Fitting a minibinder to the helices of a hydrolase

The surface this binder covers is helical, a stretch of leucines, isoleucines and other hydrophobic side chains bordered by arginines and glutamates. It belongs to L-2-amino-thiazoline-4-carboxylic acid hydrolase from a Gammaproteobacteria bacterium. The binder has 69 residues in three helices and starts out touching the target mainly with the second and third. All structures and binding outcomes here are computational predictions, and none has been measured.

The target sequence: MEPIAYLDRVKIQIEILLPLYRRLRQEIGATRAAELLREAVDEYARGVGAAAAAAPGSSLDRLRSLMPMFVAGAALEVEPLADDARNLAMNVRRCKYAEFFQSIGEPEFGAMITCDMDPPMTAGIGDDLELERSQTILKGGSHCDFRWRAKD

The starting binder: MTENEKVKKVVLEVGMDALAEAFKLGDKEKLEEAREEFLRKMSQGLTDKEQVLVGIQLSAKIADILMEN

Here is the predicted structure of the unmutated complex.
């Protein structure tokens, strides 16, 4: 059986999460609903990173082990820039997650449960790993500019 | 009861199996029913913050079950 691409996993998750979020937006307002979602996503994403930290290798190696899941099914068109002992850097030029959330009229929600996972997940993998990313496609950028590096 | 223990209890009581089965079968009516029951249980017993935490955790667990099959 062919494994489920991570985007298909996300589509399953939002069948539950999006109606809940929409109800909360109606009941407590968009600002407060977004605050709660960001807090919960931050906690969840740190956990994903911490689970990867159980694997052997450097923090960057652990991060590399997660990448195939996210790119599966050609979900990301990646322009590699650096991949060495201290750096993993790339531009994402096309993102099917962004296309999907834009198509359902929920780019802000989509960014919170996808793009915004990346910093807390990085923190969960290890203290010595930093992410710099100034923009994402889903947040209106021309590309996602991922720059992970291991600190000295 | 800790926040994590409350979350685990609500996930079990909402009938995670019914949601996973409805997803597996592609049955829109069963999915809608299970989702509405899930949302009703959430609003009855949990704070707004707890509802979001349970929502993320349950949705992730259902996706895990489906990825295994």
């Amino acid at each position: 059986m062919e494994p489920i691409a991570y985007l298909d996993r996300v589509k399953i998750q939002i069948e539950i999460l999006l109606p809940l979020y929409r109800r909360l937006r109606q009941e407590i307002g968009a600002t407060r609903a977004a605050e709660l979602l960001r807090e919960a996503v931050d906690e969840y994403a740190r956990g994903v990173g911490a689970a990867a930290a159980a694997a052997p290798g450097s923090s960057l190696d652990r991060l590399r082990s997660l990448m195939p899941m996210f790119v599966a099914g050609a979900a990301l068109e990646v322009e590699p820039l650096a991949d060495d002992a201290r750096n993993l850097a790339m531009n994402v030029r096309r993102c099917k997650y962004a296309e999907f959330f834009q198509s359902i009229g929920e780019p802000e929600f989509g960014a919170m449960i996808t793009c915004d996972m990346d910093p807390p997940m990085t923190a969960g993998i290890g203290d010595d790993l930093e992410l710099e990313r100034s923009q994402t496609i889903l947040k209106g950028g021309s590309h996602c500019d991922f720059r992970w590096r291991a600190k000295d | 009861m800790t926040e994590n223990e409350k979350v685990k209890k609500v996930v079990l009581e909402v009938g995670m199996d019914a949601l996973a089965e409805a997803f597996k079968l592609g049955d829109k009516e069963k999915l809608e029913e299970a989702r509405e029951e899930f949302l009703r249980k959430m609003s009855q017993g949990l704070t707004d913050k707890e509802q979001v935490l349970v929502g993320i955790q349950l949705s992730a667990k259902i996706a895990d079950i489906l990825m295994e099959n």

Each candidate carries mutations in the binder and is compared with the parent sequence, meaning the best design up to that point.

In what direction, if any, would Leu39Gln/Met42Gln move predicted binding? Both sit in helix 2, where Leu39 rests against the target's Leu20 and Arg23 and Met42 grazes Leu20. Sharply downward. No reliable pose emerges, so there are no new contacts to read. Polar amides probably make poor partners for the target's leucine, though the blame cannot be divided between them.

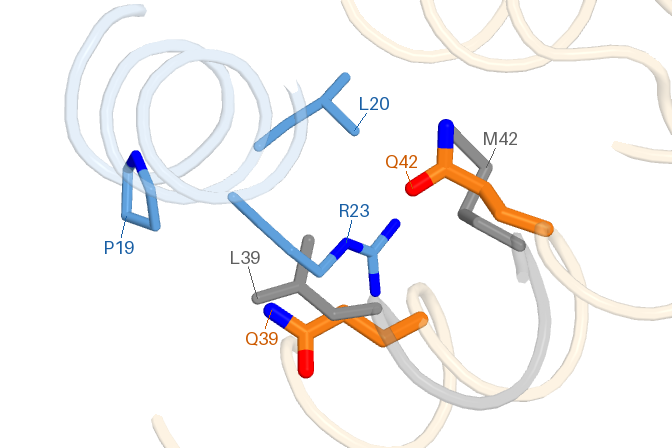
Leu39Gln/Met42Gln near the target's Pro19, Leu20 and Arg23, with old side chains in gray, new ones in orange and target residues in blue. Here and below, any dashes link polar atoms that lie close in one sampled model; the description keeps to bonds found in a majority of the models.

How is modelled binding affected by Leu39Trp/Met67Trp? Leu39 also hydrogen-bonds to the target's Arg23 through its backbone, while Met67, late in helix 3, touches the target's Ile4 and Arg9. Negatively. Trp39 keeps the packing but loses the hydrogen bond. Trp67 adds contacts with the target's Tyr6, Met69 and Ile4 backbone, while the binder's Asp48 leaves the target's Leu24. The bulky rings may disturb how the helices sit.

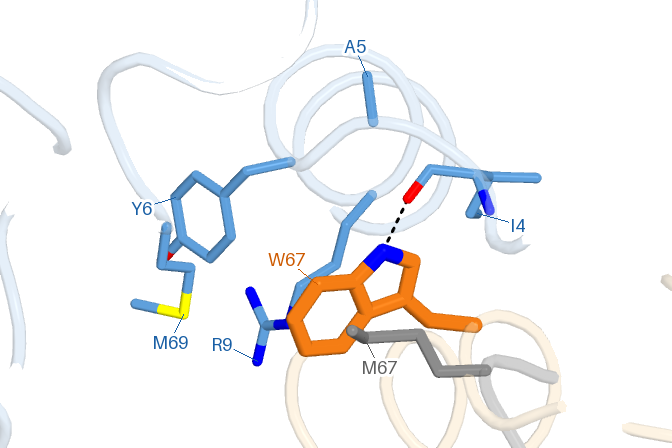
Met67Trp with the target's Ile4, Ala5, Tyr6, Arg9 and Met69.

How would Phe23Trp/Leu53Phe change the predicted interaction? Phe23 in helix 1 lies against the target's Ile12 and Glu15, and Leu53 in helix 3 against its Ala40. It likely wouldn't change it. Trp23 keeps the same partners and Phe53 also reaches the target's Glu39 and Glu43, which probably offer a greasy ring little reward. The parent sequence stays.

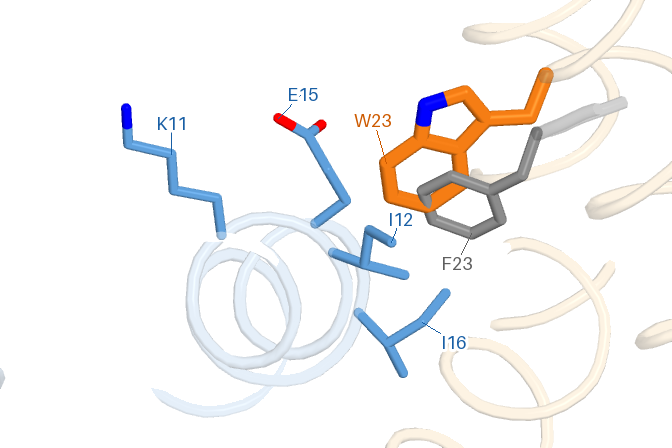
Phe23Trp beside the target's Lys11, Ile12, Glu15 and Ile16.

Is the Arg35Lys candidate expected to bind less or more avidly than the parent sequence? Arg35 in helix 2 forms a salt bridge with the target's Glu15 and leans on its Pro19. About equally avidly. Lysine keeps the bridge and gives up the proline contact, which suggests that contact counts for little. The mutation is not kept.

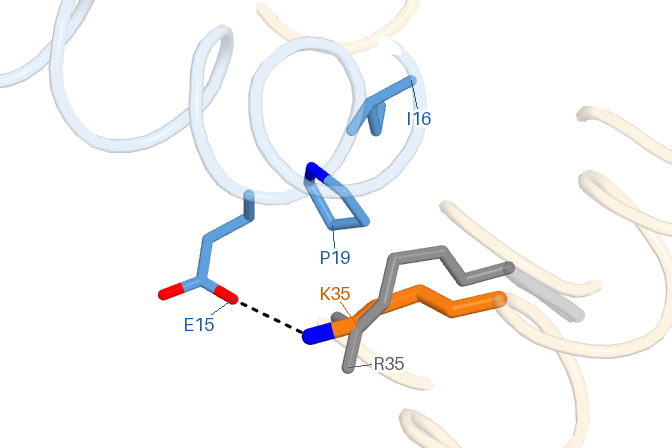
Arg35Lys with the target's Glu15, Ile16 and Pro19.

Is it true or false that Leu19Phe/Gln51Met weakens predicted binding? Leu19 in helix 1 only brushes the target's Ile16, as Gln51 in helix 3 does its Leu20 and Leu24. True. Phe19 and the binder's Leu58 now settle on the target's Ile16, and Met51 on its Leu20. These look like favorable hydrophobic contacts, and they do not explain the decline.

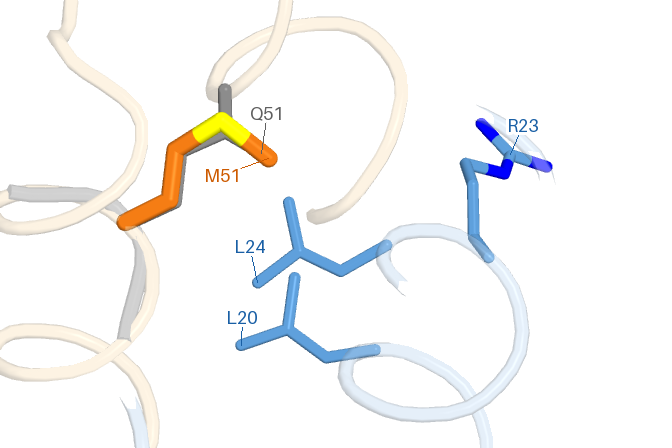
Gln51Met near the target's Leu20, Arg23 and Leu24.

Which way, if either, would Phe23Ile/Gln57Glu move computed binding? Phe23 covers the target's Ile12 and Glu15, while Gln57 in helix 3 has no lasting partner. Upward, and this candidate becomes the parent sequence. Ile23 meets the target's Glu15 and Ile16, and Glu57 remains free. The binder's Phe38 gains contact with the target's Leu20, and its Ser59 and Ala60 backbone hydrogen-bond to the target's Gln13 and Arg9, respectively. A smaller residue at 23 may let the helices settle, but neither mutation is tested alone.

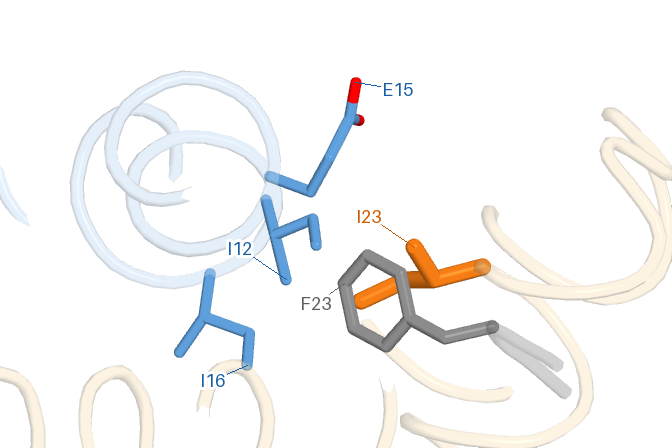
Phe23Ile with the target's Ile12, Glu15 and Ile16.

How is predicted binding affected by Gln51Met alone? Gln51 now skims the target's Leu20, Arg23 and Leu24. Negatively. Methionine hardly reaches Leu20, and the binder's Phe38 and Met67 lose the target's Leu20 and Asp8, respectively. Both candidates carrying Met51 fall behind, so this fringe position may be better left polar.

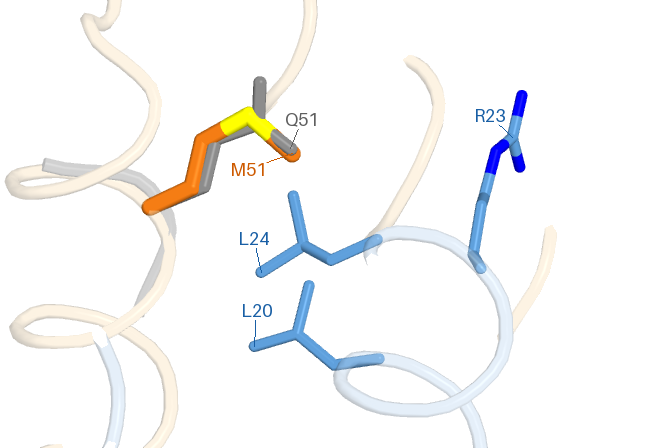
Gln51Met beside the target's Leu20, Arg23 and Leu24.

How would Ile62Met change the modelled interaction? Ile62 in helix 3 sits against the target's Ile16. It would weaken it. Met62 reaches the target's Ile12 as well, but the binder's Ile23 comes away from the target's Glu15 and Ile16, and Phe38 from its Leu20. The longer side chain seems to gain its contact at its neighbors' expense.

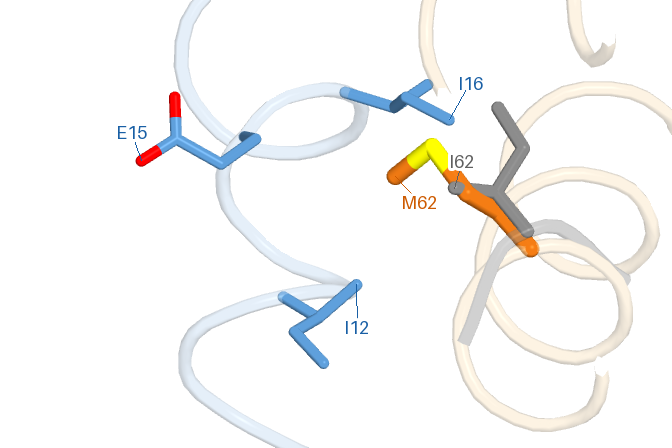
Ile62Met with the target's Ile12, Glu15 and Ile16.

Should we expect Leu66Arg to bind less or more avidly than the parent sequence? Leu66, near the end of helix 3, covers the target's Ile12. Far less avidly, by prediction. Arginine still touches Ile12, but the binder's Ile23 loses its contacts and its Arg35 no longer pairs with the target's Glu15. A charged group is probably a poor cover for this hydrophobic spot.

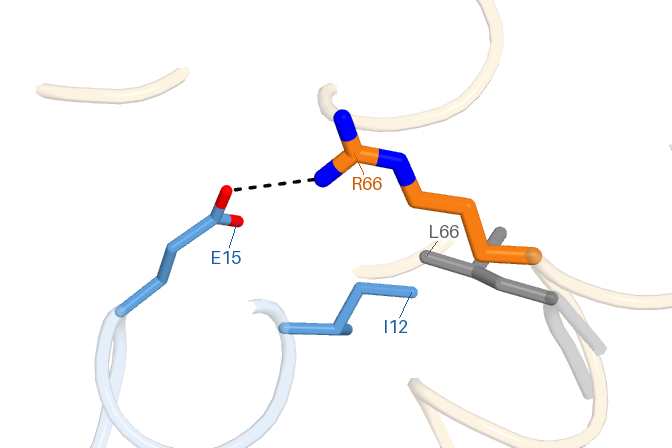
Leu66Arg near the target's Ile12 and Glu15.

Is it true or false that Glu36Lys weakens modelled binding? Glu36 in helix 2 makes no consistent contact with the target. False: it strengthens it, and the mutation joins the parent sequence. Lys36 has no partner either, although the binder's Ile23 gains the target's Ile12. The charge reversal may act through the binder's own helices or at long range, but the contacts leave the cause open.

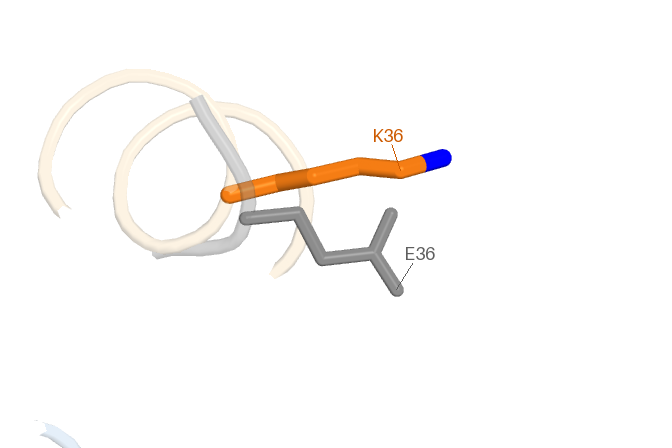
Glu36Lys, with no target residue close enough to draw.

In what direction, if any, would Val10Ile move predicted binding? Val10 in helix 1 has no steady hold on the target in this pose. Downward. Ile10 has none either, and the binder's distant Met67 loses the target's Asp8 and Ile12. A close approach of like charges, the binder's Glu3 and the target's Glu43, also disappears. The extra carbon may alter packing within the binder, though that is only a guess.

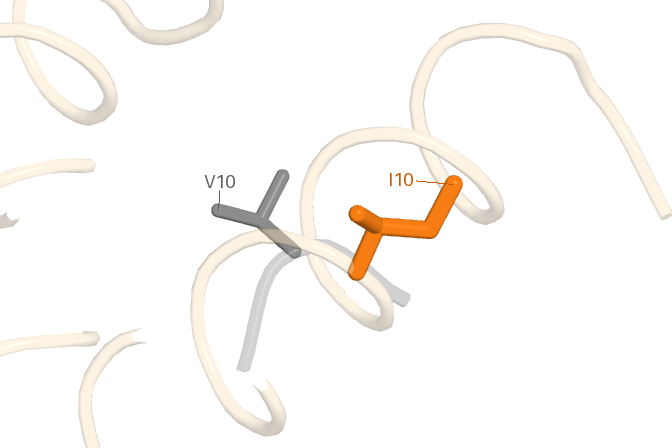
Val10Ile, with the old binder laid onto the new pose and no target residue close enough to draw.

How is computed binding affected by Ser43Gln/Glu57Tyr? Ser43 in helix 2 is just within reach of the target's Arg23, and Glu57 of its Tyr44. Negatively. Gln43 lies along Arg23 and hydrogen-bonds to the target's Glu27, and Tyr57 meets Tyr44. However, the binder's Leu19 and Ile23 lose the target's Ile16 and Ile12, respectively. Gains at the rim apparently fail to repay lost hydrophobic packing.

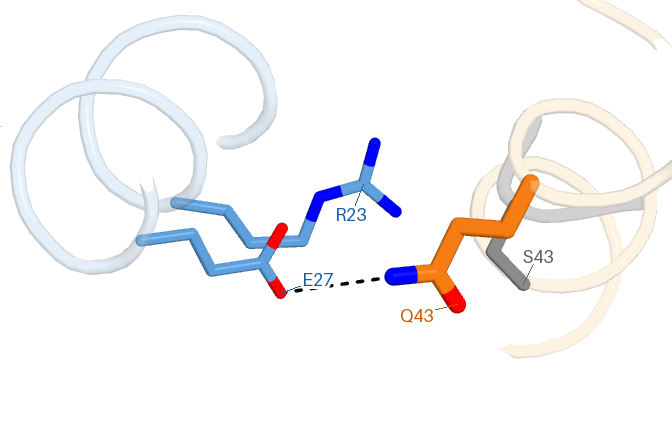
Ser43Gln with the target's Arg23 and Glu27.

How would Ile56Thr/Ile62Tyr change the predicted interaction? In helix 3, Ile56 nestles among the target's Leu17, Ala40, Val41 and Tyr44, while Ile62 touches its Ile16. It would weaken it greatly. Thr56 retains only Tyr44. Tyr62 spreads over the target's Ile12, Glu15 and Ile16 and hydrogen-bonds to Glu15, while the binder's Ile23 loses Ile12 and Glu15. A small polar threonine probably underfills the hydrophobic pocket, but crowding at 62 could contribute too.

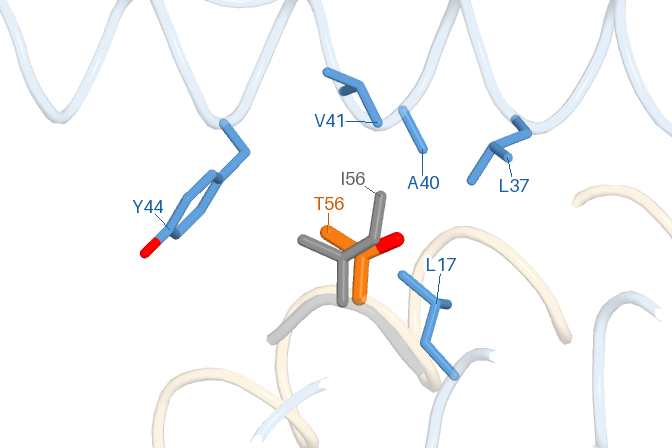
Ile56Thr among the target's Leu17, Leu37, Ala40, Val41 and Tyr44.

Is Asp17Glu predicted to bind less or more avidly than the parent sequence? Asp17 in helix 1 has no regular target partner. Much more avidly, and it is carried forward. Glu17 has no partner either, but the whole binder shifts. Helix 1 now lies along the target in place of helix 2, with the binder's Glu3 leaving the target's Glu43 for a salt bridge to Arg32, and its Lys6 resting on the target's Glu27. Glutamate suits helices better than aspartate and may steady helix 1, although no direct contact explains the move.

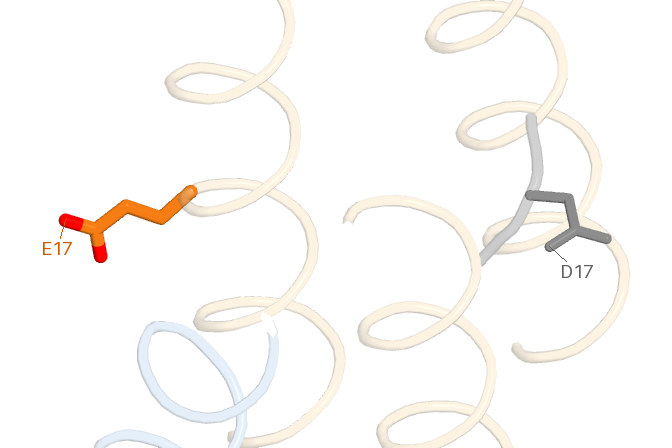
Asp17Glu, with the old binder laid onto the new pose and no target residue close enough to draw.

Is it true or false that Glu13Asp/Asp64Glu weakens computed binding? Glu13 in helix 1 forms a salt bridge with the target's Arg23, and Asp64 in helix 3 with its Arg9. False: binding is comparable, and the parent sequence stays. Asp13 keeps its bridge while Glu64 loses touch with the target, suggesting that either acid serves at 13 and that the Arg9 pairing is dispensable.

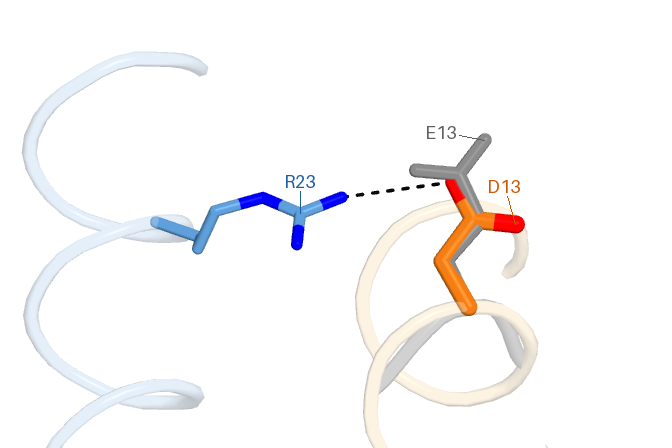
Glu13Asp with the target's Arg23.

Which way, if either, would Asp64Asn move predicted binding? This removes the charge that pairs with the target's Arg9. Neither way; it stays about where it is, and the mutation is not kept. Asn64 offers Arg9 a hydrogen bond instead. As with glutamate here, losing the salt bridge seems to cost little.

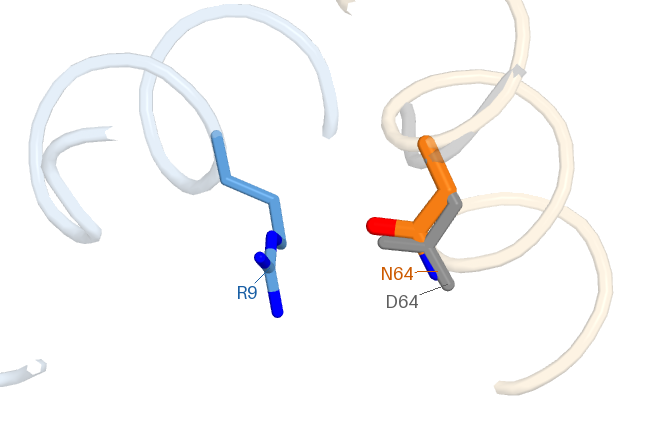
Asp64Asn with the target's Arg9.

How is modelled binding affected by Glu3Gly? Glu3, at the start of helix 1, lies against the target's Arg32 and pairs with its charge. Very negatively. Glycine makes no contact and the pose shifts. The binder's Lys6 and Val7 leave the target's Glu27, Ile28 and Leu24, while its Arg35 returns to the target's Glu15. The salt bridge probably anchors helix 1, though glycine may also loosen the helix itself.

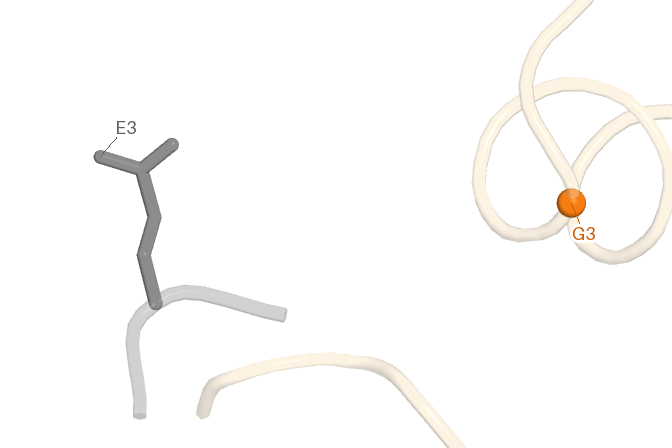
Glu3Gly, with the old binder laid onto the new pose and no target residue close enough to draw.

How would Glu13Ser change the predicted interaction? Glu13 supplies the salt bridge to the target's Arg23. It would weaken it severely. Serine finds no partner, the binder moves, and its Glu3 leaves the target's Arg32 for the like-charged Glu43. Since aspartate is tolerated here, a negative charge at 13 appears to help hold the pose.

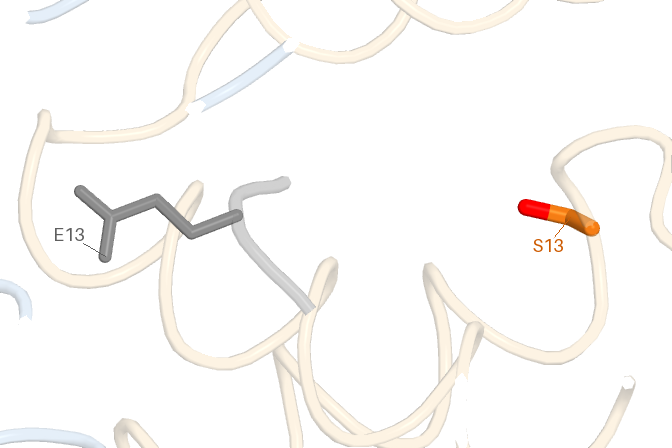
Glu13Ser, with the old binder laid onto the new pose and no target residue close enough to draw.

Is Leu66Phe/Met67Leu expected to bind less or more avidly than the parent sequence? Leu66 covers the target's Ile12, and Met67 touches its Ala5, Asp8 and Ile12. Far less avidly. Phe66 stays on Ile12, but Leu67 turns to the target's Ile4 and Arg9. The pose shifts, and the binder's Glu3 and Lys6 lose the target's Arg32 and Glu27. Both replacements are hydrophobic, so shape is the likely problem, at one position or both.

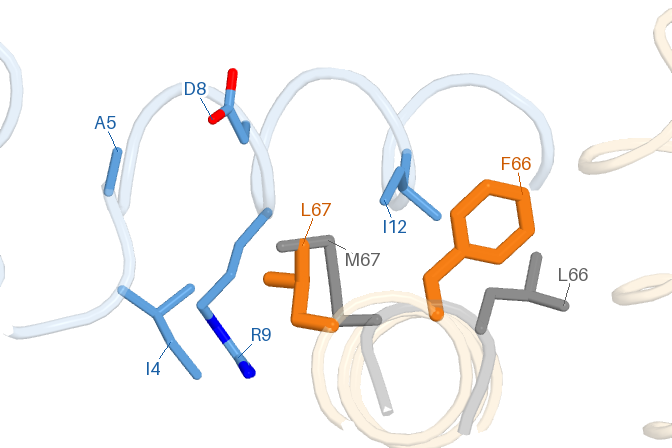
Leu66Phe/Met67Leu with the target's Ile4, Ala5, Asp8, Arg9 and Ile12.

The best design overall carries Asp17Glu/Phe23Ile/Glu36Lys/Gln57Glu. It is predicted to bind far better than the starting binder, with a confidently modelled interface.

Its sequence: MTENEKVKKVVLEVGMEALAEAIKLGDKEKLEEARKEFLRKMSQGLTDKEQVLVGIELSAKIADILMEN

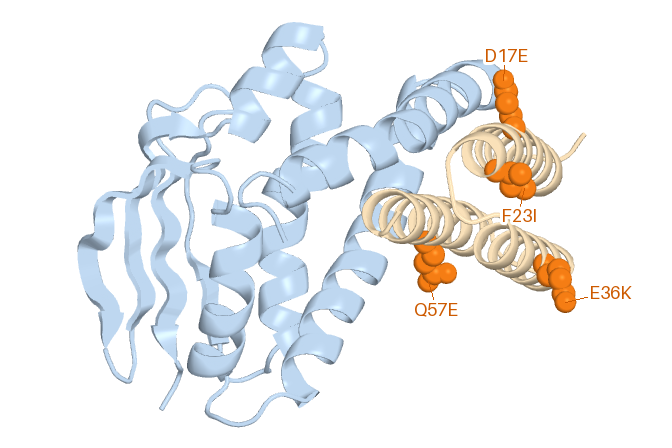
The final complex, with the target in pale blue, the binder in pale orange and side chains that differ from the start as orange spheres.

For this target, the predictions favor helices 1 and 3 laid over the hydrophobic surface with moderately sized aliphatic side chains. In helix 3, Ile56 fills the pocket formed by the target's Leu17, Ala40, Val41 and Tyr44. The binder's Ile62 covers the target's Ile16, and its Leu66 and Met67 cover the target's Ile12, with Ser59 hydrogen-bonding to the target's Gln13. In helix 1, valines 7, 10, 11 and 14 line the stretch of target from Ile16 to Ile28, although their individual roles in this pose are untested.

The predictions also favor acids at binder positions 3 and 13, facing the target's Arg32 and Arg23, while the charge at 64 looks optional. Glu17 and Lys36 help without touching the target, so positions outside the interface deserve attention too. The changes to avoid are removing those helix 1 acids, putting polar or charged groups on the hydrophobic patch, and enlarging side chains merely to add contacts, which here often comes with the loss of others.